# Substitutions in a minibinder against a DUF2073 protein

The target was an archaeal DUF2073 domain-containing protein.

Target sequence: MKIEIISEKVTRRLSSSDKVRMIIERVKGKSILVLEERLRPEEQAELIKETMLEIDFRDFNGIEVVTLNGEKKGGKITVVAPSDIVEVTREGDMISLMYVAGCIK

Starting binder sequence: GNGMIYAGLSEEEMRAEFAKVSEENLRTELRFLREGLRRMRELGYKIQLIVISIDWPRPLYAVDPEEVENVIRLLEEELARREAAQ

All structures and binding outcomes here were computed predictions, not experimental measurements.

Mutant 1. Tyr45→Ala shortened a residue in the binder's first strand that had rested against target Val100 and Cys103. Incorporating it was predicted to reduce affinity, so the starting design remained the incumbent, the best so far. Alanine only grazed the target, binder Gly44 lost its backbone hydrogen bond to target Ile104, and binder Phe32 shifted from target Leu97 and Met98 toward Glu91 and Met94. The ring probably braced this end of the interface.

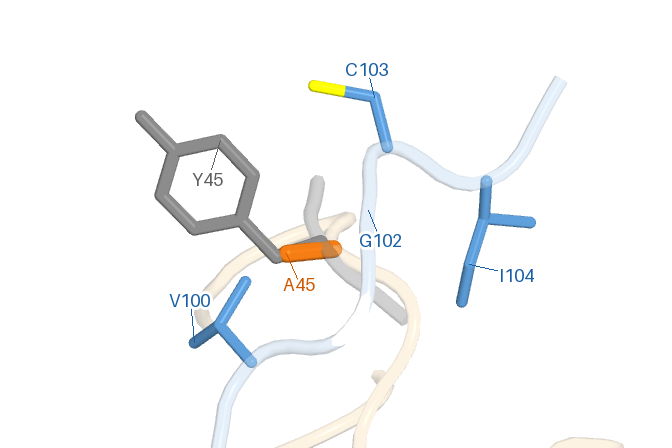
Binder Tyr45→Ala, old side chain gray and new orange, with target Val100, Gly102, Cys103 and Ile104 in blue. These views use one predicted model apiece and draw its polar contacts as dashes; a bond that most other predictions lack is treated as absent in the text.

Mutant 2. Ser53→Leu enlarged a first-strand residue that had lightly brushed target Leu68, Ile77, Asp93 and Met94. The prediction was for greatly weakened binding relative to the incumbent. The mutant could not be placed reliably on the target, perhaps because leucine needed more room than the site offered.

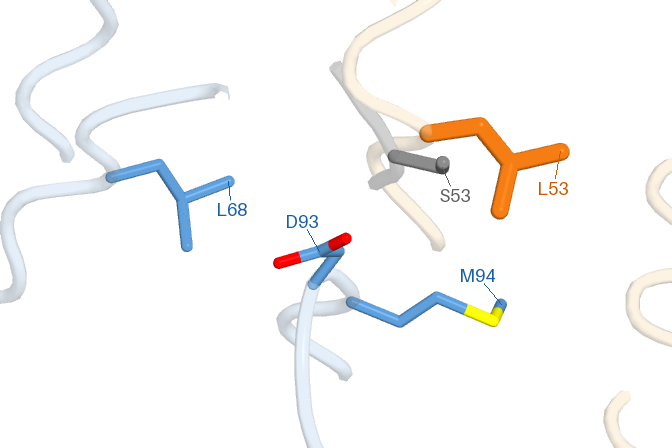
Binder Ser53→Leu with target Leu68, Asp93 and Met94.

Mutant 3. Thr28→Ile, in the binder's second helix, replaced a residue lying against target Glu91 and Met94. Versus the incumbent, it was predicted to bind better, and it was carried forward. Isoleucine kept both partners, and exchanging a hydroxyl for more hydrocarbon likely suited the nonpolar methionine.

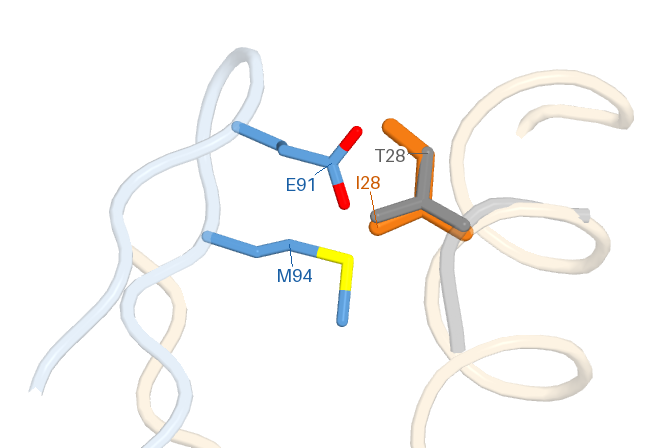
Binder Thr28→Ile with target Glu91 and Met94.

Mutant 4. Phe32→Val and Val63→Leu came together. The binder's second-helix Phe32 had covered target Ser96, Leu97 and Met98, while its loop residue Val63 had grazed target Ala101. The pair severely compromised predicted affinity, and no dependable bound structure emerged. Losing the broad aromatic surface seemed the likelier cause, but neither substitution was tested alone.

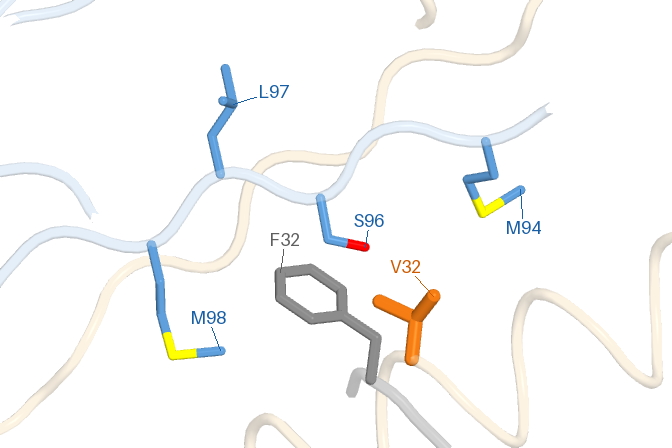
Binder Phe32→Val with target Met94, Ser96, Leu97 and Met98.

Mutant 5. Arg39→Tyr was paired with Ile50→Val. Binder Arg39, in the second helix, had formed a salt bridge with target Glu87 and touched Met98. Binder Ile50, in the first strand, had contacted target Ile3, Leu97 and Tyr99, with a backbone hydrogen bond to Leu97. With both introduced, binding was expected to weaken sharply. The complex was too uncertain to interpret; the lost charge, reduced packing or both could have been responsible.

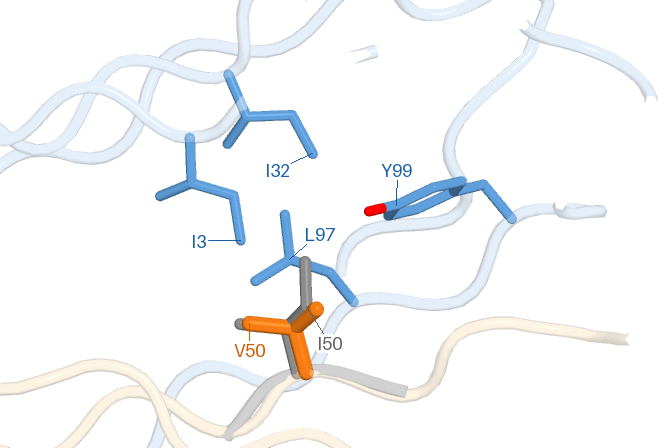
Binder Ile50→Val with target Ile3, Ile32, Leu97 and Tyr99.

Mutant 6. Ile47→Glu put a charge on a first-strand residue that had leaned on target Met98. Incorporating it was predicted to reduce affinity greatly. No reliable arrangement was found, plausibly because a carboxylate is costly to remove from water and gains little from a methionine neighbour.

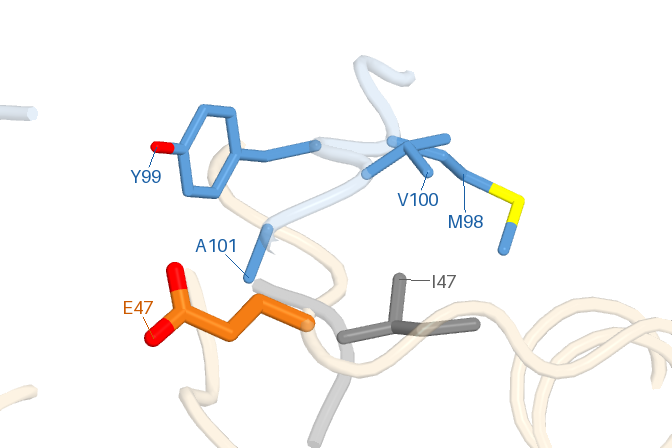
Binder Ile47→Glu with target Met98, Tyr99, Val100 and Ala101.

Mutant 7. Trp56→Arg changed a binder loop residue with no consistent target contact. Predicted binding improved, and this mutant became the incumbent. Arginine only skimmed target Met94, so the contacts did not explain the gain. A charged side chain may simply have suited the loop better than a large aromatic one.

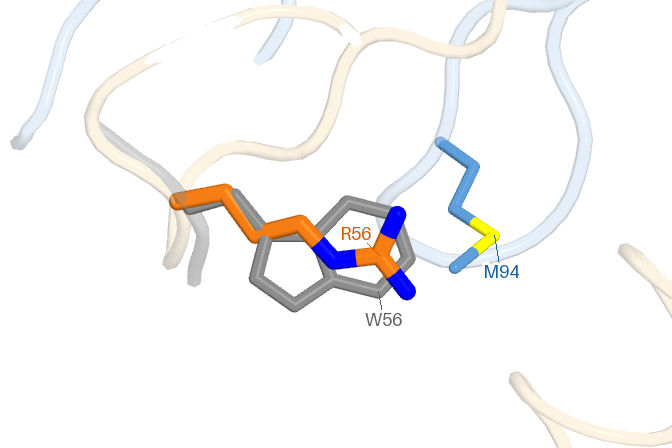
Binder Trp56→Arg with target Met94.

Mutant 8. Ile47→Glu was tried on the new incumbent, again replacing a side chain that had touched target Met98. This mutant was predicted to bind far worse. Glutamate lay against target Tyr99 instead, binder Phe32 left target Leu97 and Met98 for Glu91, Met94 and Ile95, and binder Gly44 lost its bond to target Ile104. The resemblance to mutant 1 suggested that both hydrophobic strand residues helped seat the whole binder.

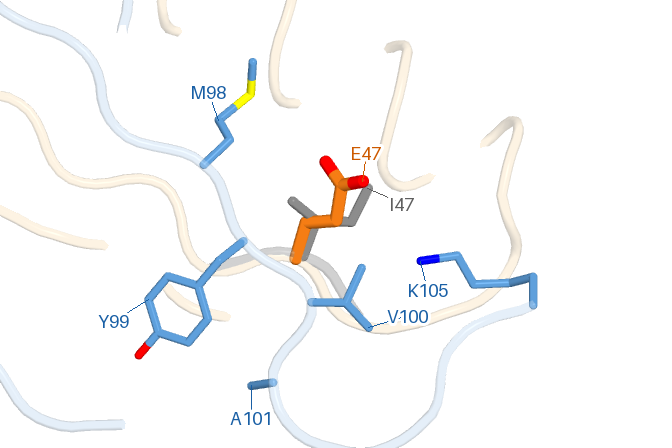
Binder Ile47→Glu with target Met98, Tyr99, Val100, Ala101 and Lys105.

Mutant 9. Phe18→Leu and Glu24→Lys altered the binder's first and second helices, respectively, at positions without steady target contact. Introduced together, they compromised predicted affinity. Neither new residue engaged the target, leaving the loss unexplained by interface contacts.

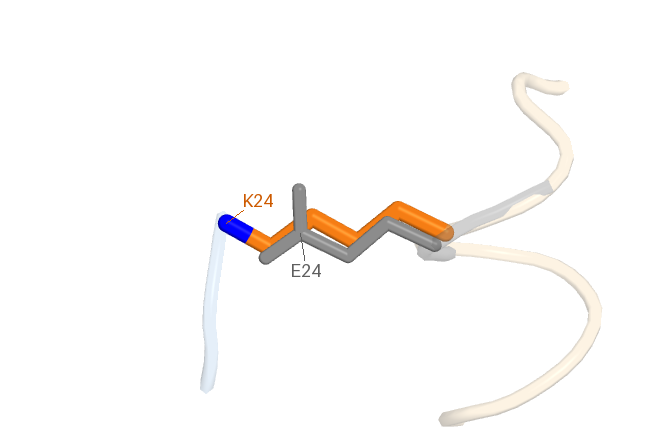
Binder Glu24→Lys, with no target residue near enough to draw.

Mutant 10. Glu24→Lys alone reversed the charge of a binder residue that had lacked a regular target partner. With it introduced, binding was expected to stay about the same, and the incumbent was retained. Lysine merely brushed target Gly92. This pointed to Phe18→Leu as the likely liability in mutant 9, perhaps through poorer packing within the binder.

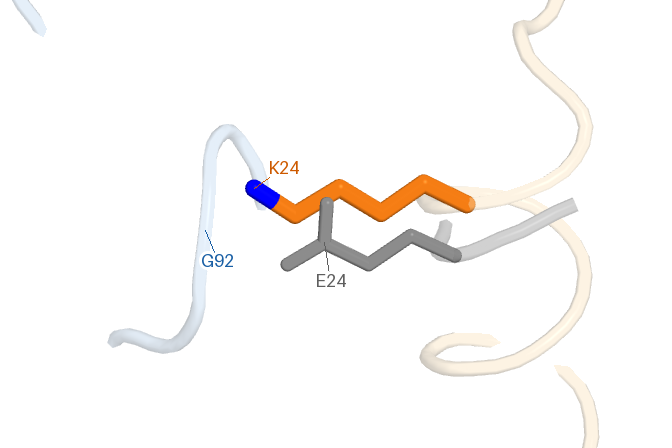
Binder Glu24→Lys with target Gly92.

Mutant 11. Arg31→Lys exchanged the second-helix residue that had formed a salt bridge with target Glu91. Incorporating it was not predicted to alter affinity appreciably, and it was not kept. Lysine preserved the bridge, suggesting that positive charge mattered more here than side-chain shape.

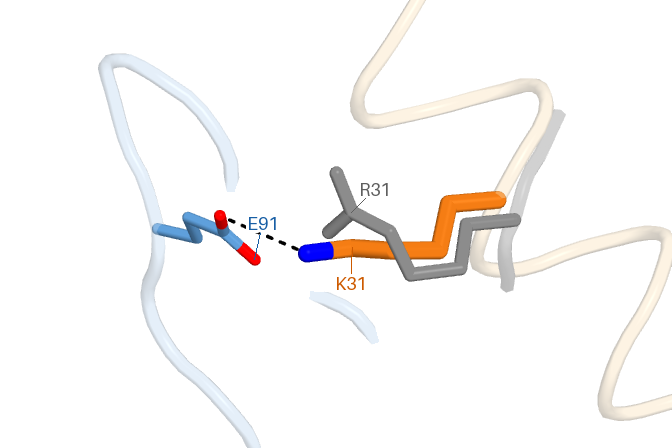
Binder Arg31→Lys with target Glu91.

Mutant 12. Lys46→Tyr changed a first-strand residue that had touched target Ala101, Gly102 and Ile104, with backbone hydrogen bonds to Ala101 and Gly102. Predicted binding was essentially unchanged, so the incumbent stood. Tyrosine kept those bonds and lay against target Gly102, Cys103 and Ile104. The position probably worked mainly through its backbone, which either residue could supply.

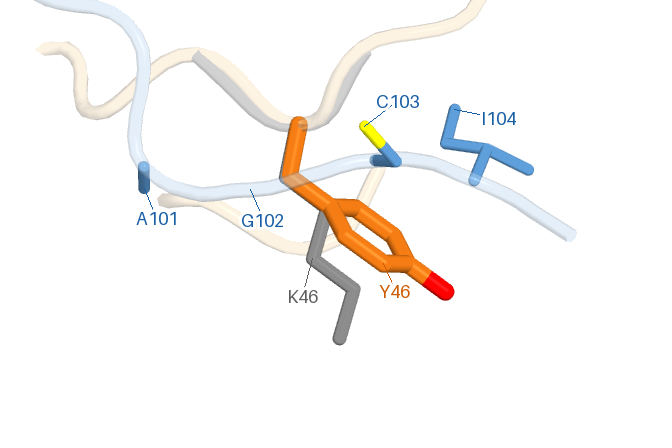
Binder Lys46→Tyr with target Ala101, Gly102, Cys103 and Ile104.

Mutant 13. Ile47→Glu was combined with Tyr61→Gly. Binder Ile47 had contacted target Met98, whereas Tyr61, in the binder's second strand, had no lasting target contact. Versus the incumbent, the pair was predicted to bind worse. Glutamate still reached Met98 and glycine gained no partner, but binder Phe32 shifted and binder Gly44 lost its bond as in mutant 8. The penalty was milder than there, hinting that glycine partly compensated.

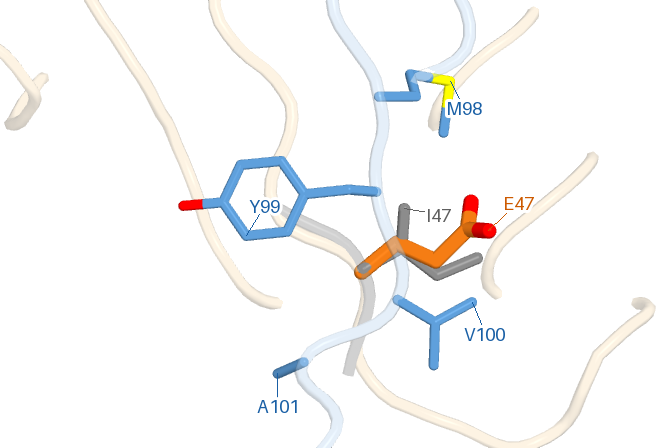
Binder Ile47→Glu with target Met98, Tyr99, Val100 and Ala101.

Mutant 14. Gln48→Ile replaced a first-strand residue that had rested on target Tyr99 and hydrogen-bonded to it, backbone to backbone. The substitution gave a lower computed affinity. Isoleucine kept both interactions and also reached target Ala101, while binder Ile54 lost touch with target Gly75. The branched side chain may have nudged the strand, although the contacts offered no clear cause.

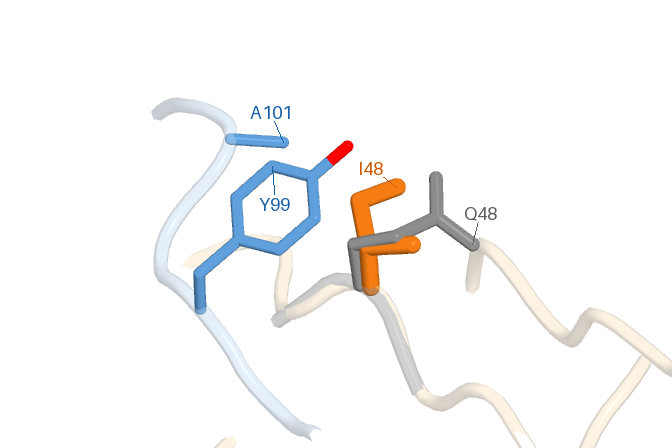
Binder Gln48→Ile with target Tyr99 and Ala101.

Mutant 15. Arg39→Ile changed the binder helix residue that had paired with target Glu87 and lain against Met98. With it introduced, binding was expected to weaken greatly, and no trustworthy complex was obtained. Neither isoleucine nor the tyrosine of mutant 5 could form a salt bridge, consistent with a need for a long, positive side chain.

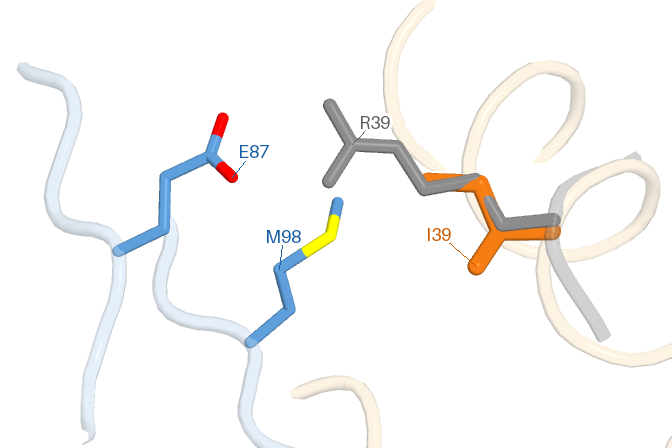
Binder Arg39→Ile, laid onto the earlier design's pose, with target Glu87 and Met98.

Mutant 16. Asn25→Val altered a second-helix residue that had touched target Met94. Incorporating it was predicted to reduce affinity. Valine still met the methionine, so the contacts did not explain the loss. The polar amide may have been useful here, even though added hydrocarbon had helped at binder position 28.

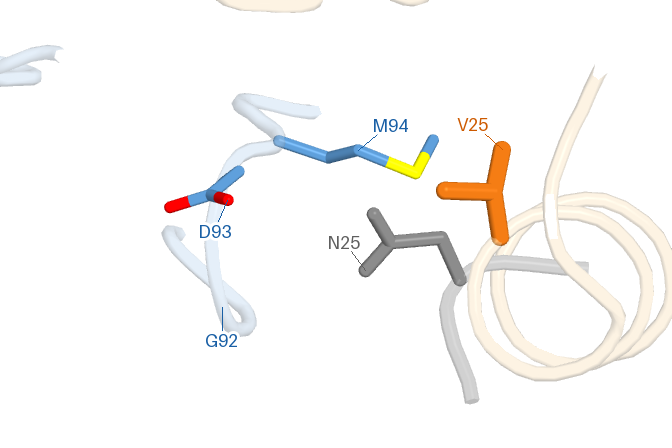
Binder Asn25→Val with target Gly92, Asp93 and Met94.

Mutant 17. Glu24→Lys accompanied Ile47→Glu; of the old binder residues, only Ile47 had a steady partner, target Met98. The prediction was for much weaker binding than the incumbent's. Lysine made no stable contact, and glutamate touched target Met98 and Val100. Binder Phe32 again shifted and binder Gly44 lost its bond. Mutants 8 and 10 together implicated the new glutamate.

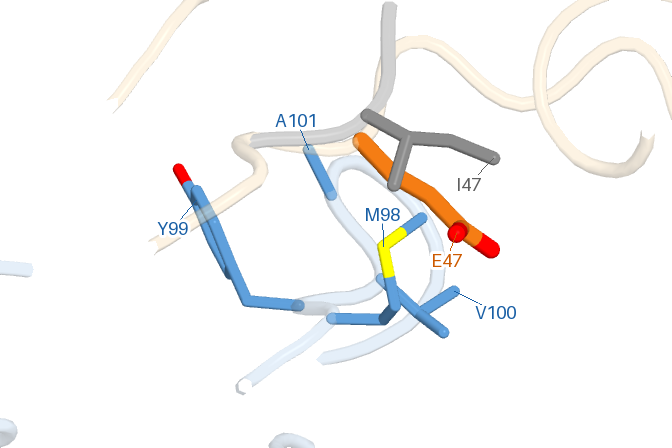
Binder Ile47→Glu with target Met98, Tyr99, Val100 and Ala101.

Mutant 18. Tyr61→Gly was paired with Val63→Asn. Binder Tyr61 had lacked steady target contact, and binder Val63 had only grazed target Ala101. Versus the incumbent, this mutant was predicted to bind better, and both substitutions were kept. Neither new residue engaged the target consistently. However, binder Asn25 gained a hydrogen bond to the backbone of target Asp93, and binder Asp55 no longer sat near that residue's like charge, although binder Ile52 lost contact with target Leu97. The benefit was probably indirect and could not be assigned to either substitution alone.

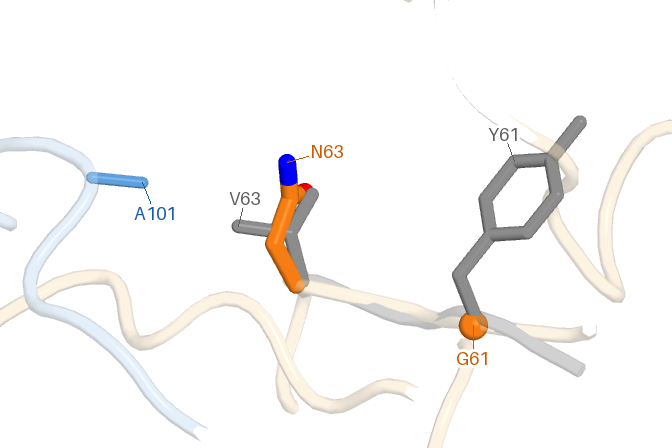
Binder Tyr61→Gly and Val63→Asn with target Ala101.

Mutant 19. Glu29→Asn shortened a second-helix residue that had rested on target Met94. Introduced into the binder, it compromised predicted affinity. Asparagine kept that contact, and binder Ile52 and Ile54 gained target Leu97 and Lys76, respectively. But binder Asn25 lost its new hydrogen bond, and binder Ser53 parted from target Met94. Asparagine favors helices less than glutamate does and may have unsettled this region.

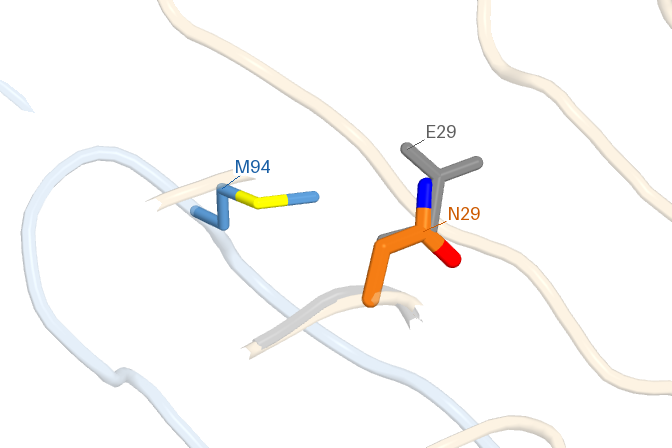
Binder Glu29→Asn with target Met94.

The best design overall was mutant 18, which carried Thr28→Ile, Trp56→Arg, Tyr61→Gly and Val63→Asn. It was predicted to bind far better than the start, with a confidently modelled interface.

Final binder sequence: GNGMIYAGLSEEEMRAEFAKVSEENLRIELRFLREGLRRMRELGYKIQLIVISIDRPRPLGANDPEEVENVIRLLEEELARREAAQ

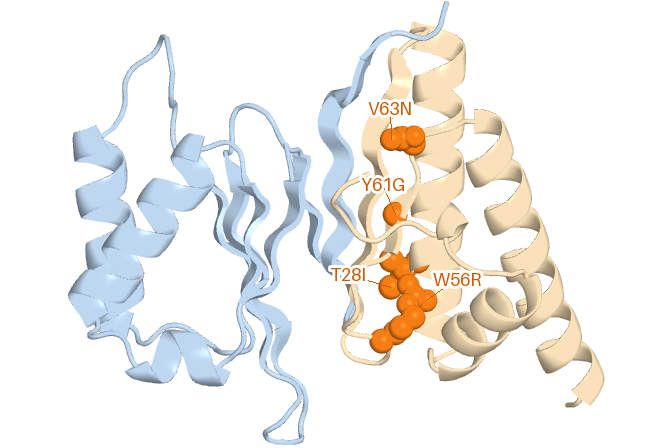
The final complex, target pale blue and binder pale orange, with side chains that differ from the start as orange spheres.

The predictions favored a binder strand that paired, backbone to backbone, with the target between Asp93 and Ile104. Along it, they favored a large ring at binder position 45 and a hydrophobic side chain at 47, with binder Ile50, Ile52 and Ile54 supplying further nonpolar packing. Binder position 46 accepted lysine or tyrosine, while glutamine was preferred to isoleucine at 48 and small serine to leucine at 53.

On the binder's second helix, they favored Asn25, Ile28 and Glu29 around target Met94, and positive charges at 31 and 39 facing target Glu91 and Glu87, respectively. Binder Phe32 also appeared worth keeping over target Met98, although it was never changed alone. Some gains came from the binder's periphery, with arginine at 56 and the combination of glycine at 61 and asparagine at 63. The predictions argued most strongly against a negative charge at binder position 47, added bulk at 53 and loss of the arginine at 39.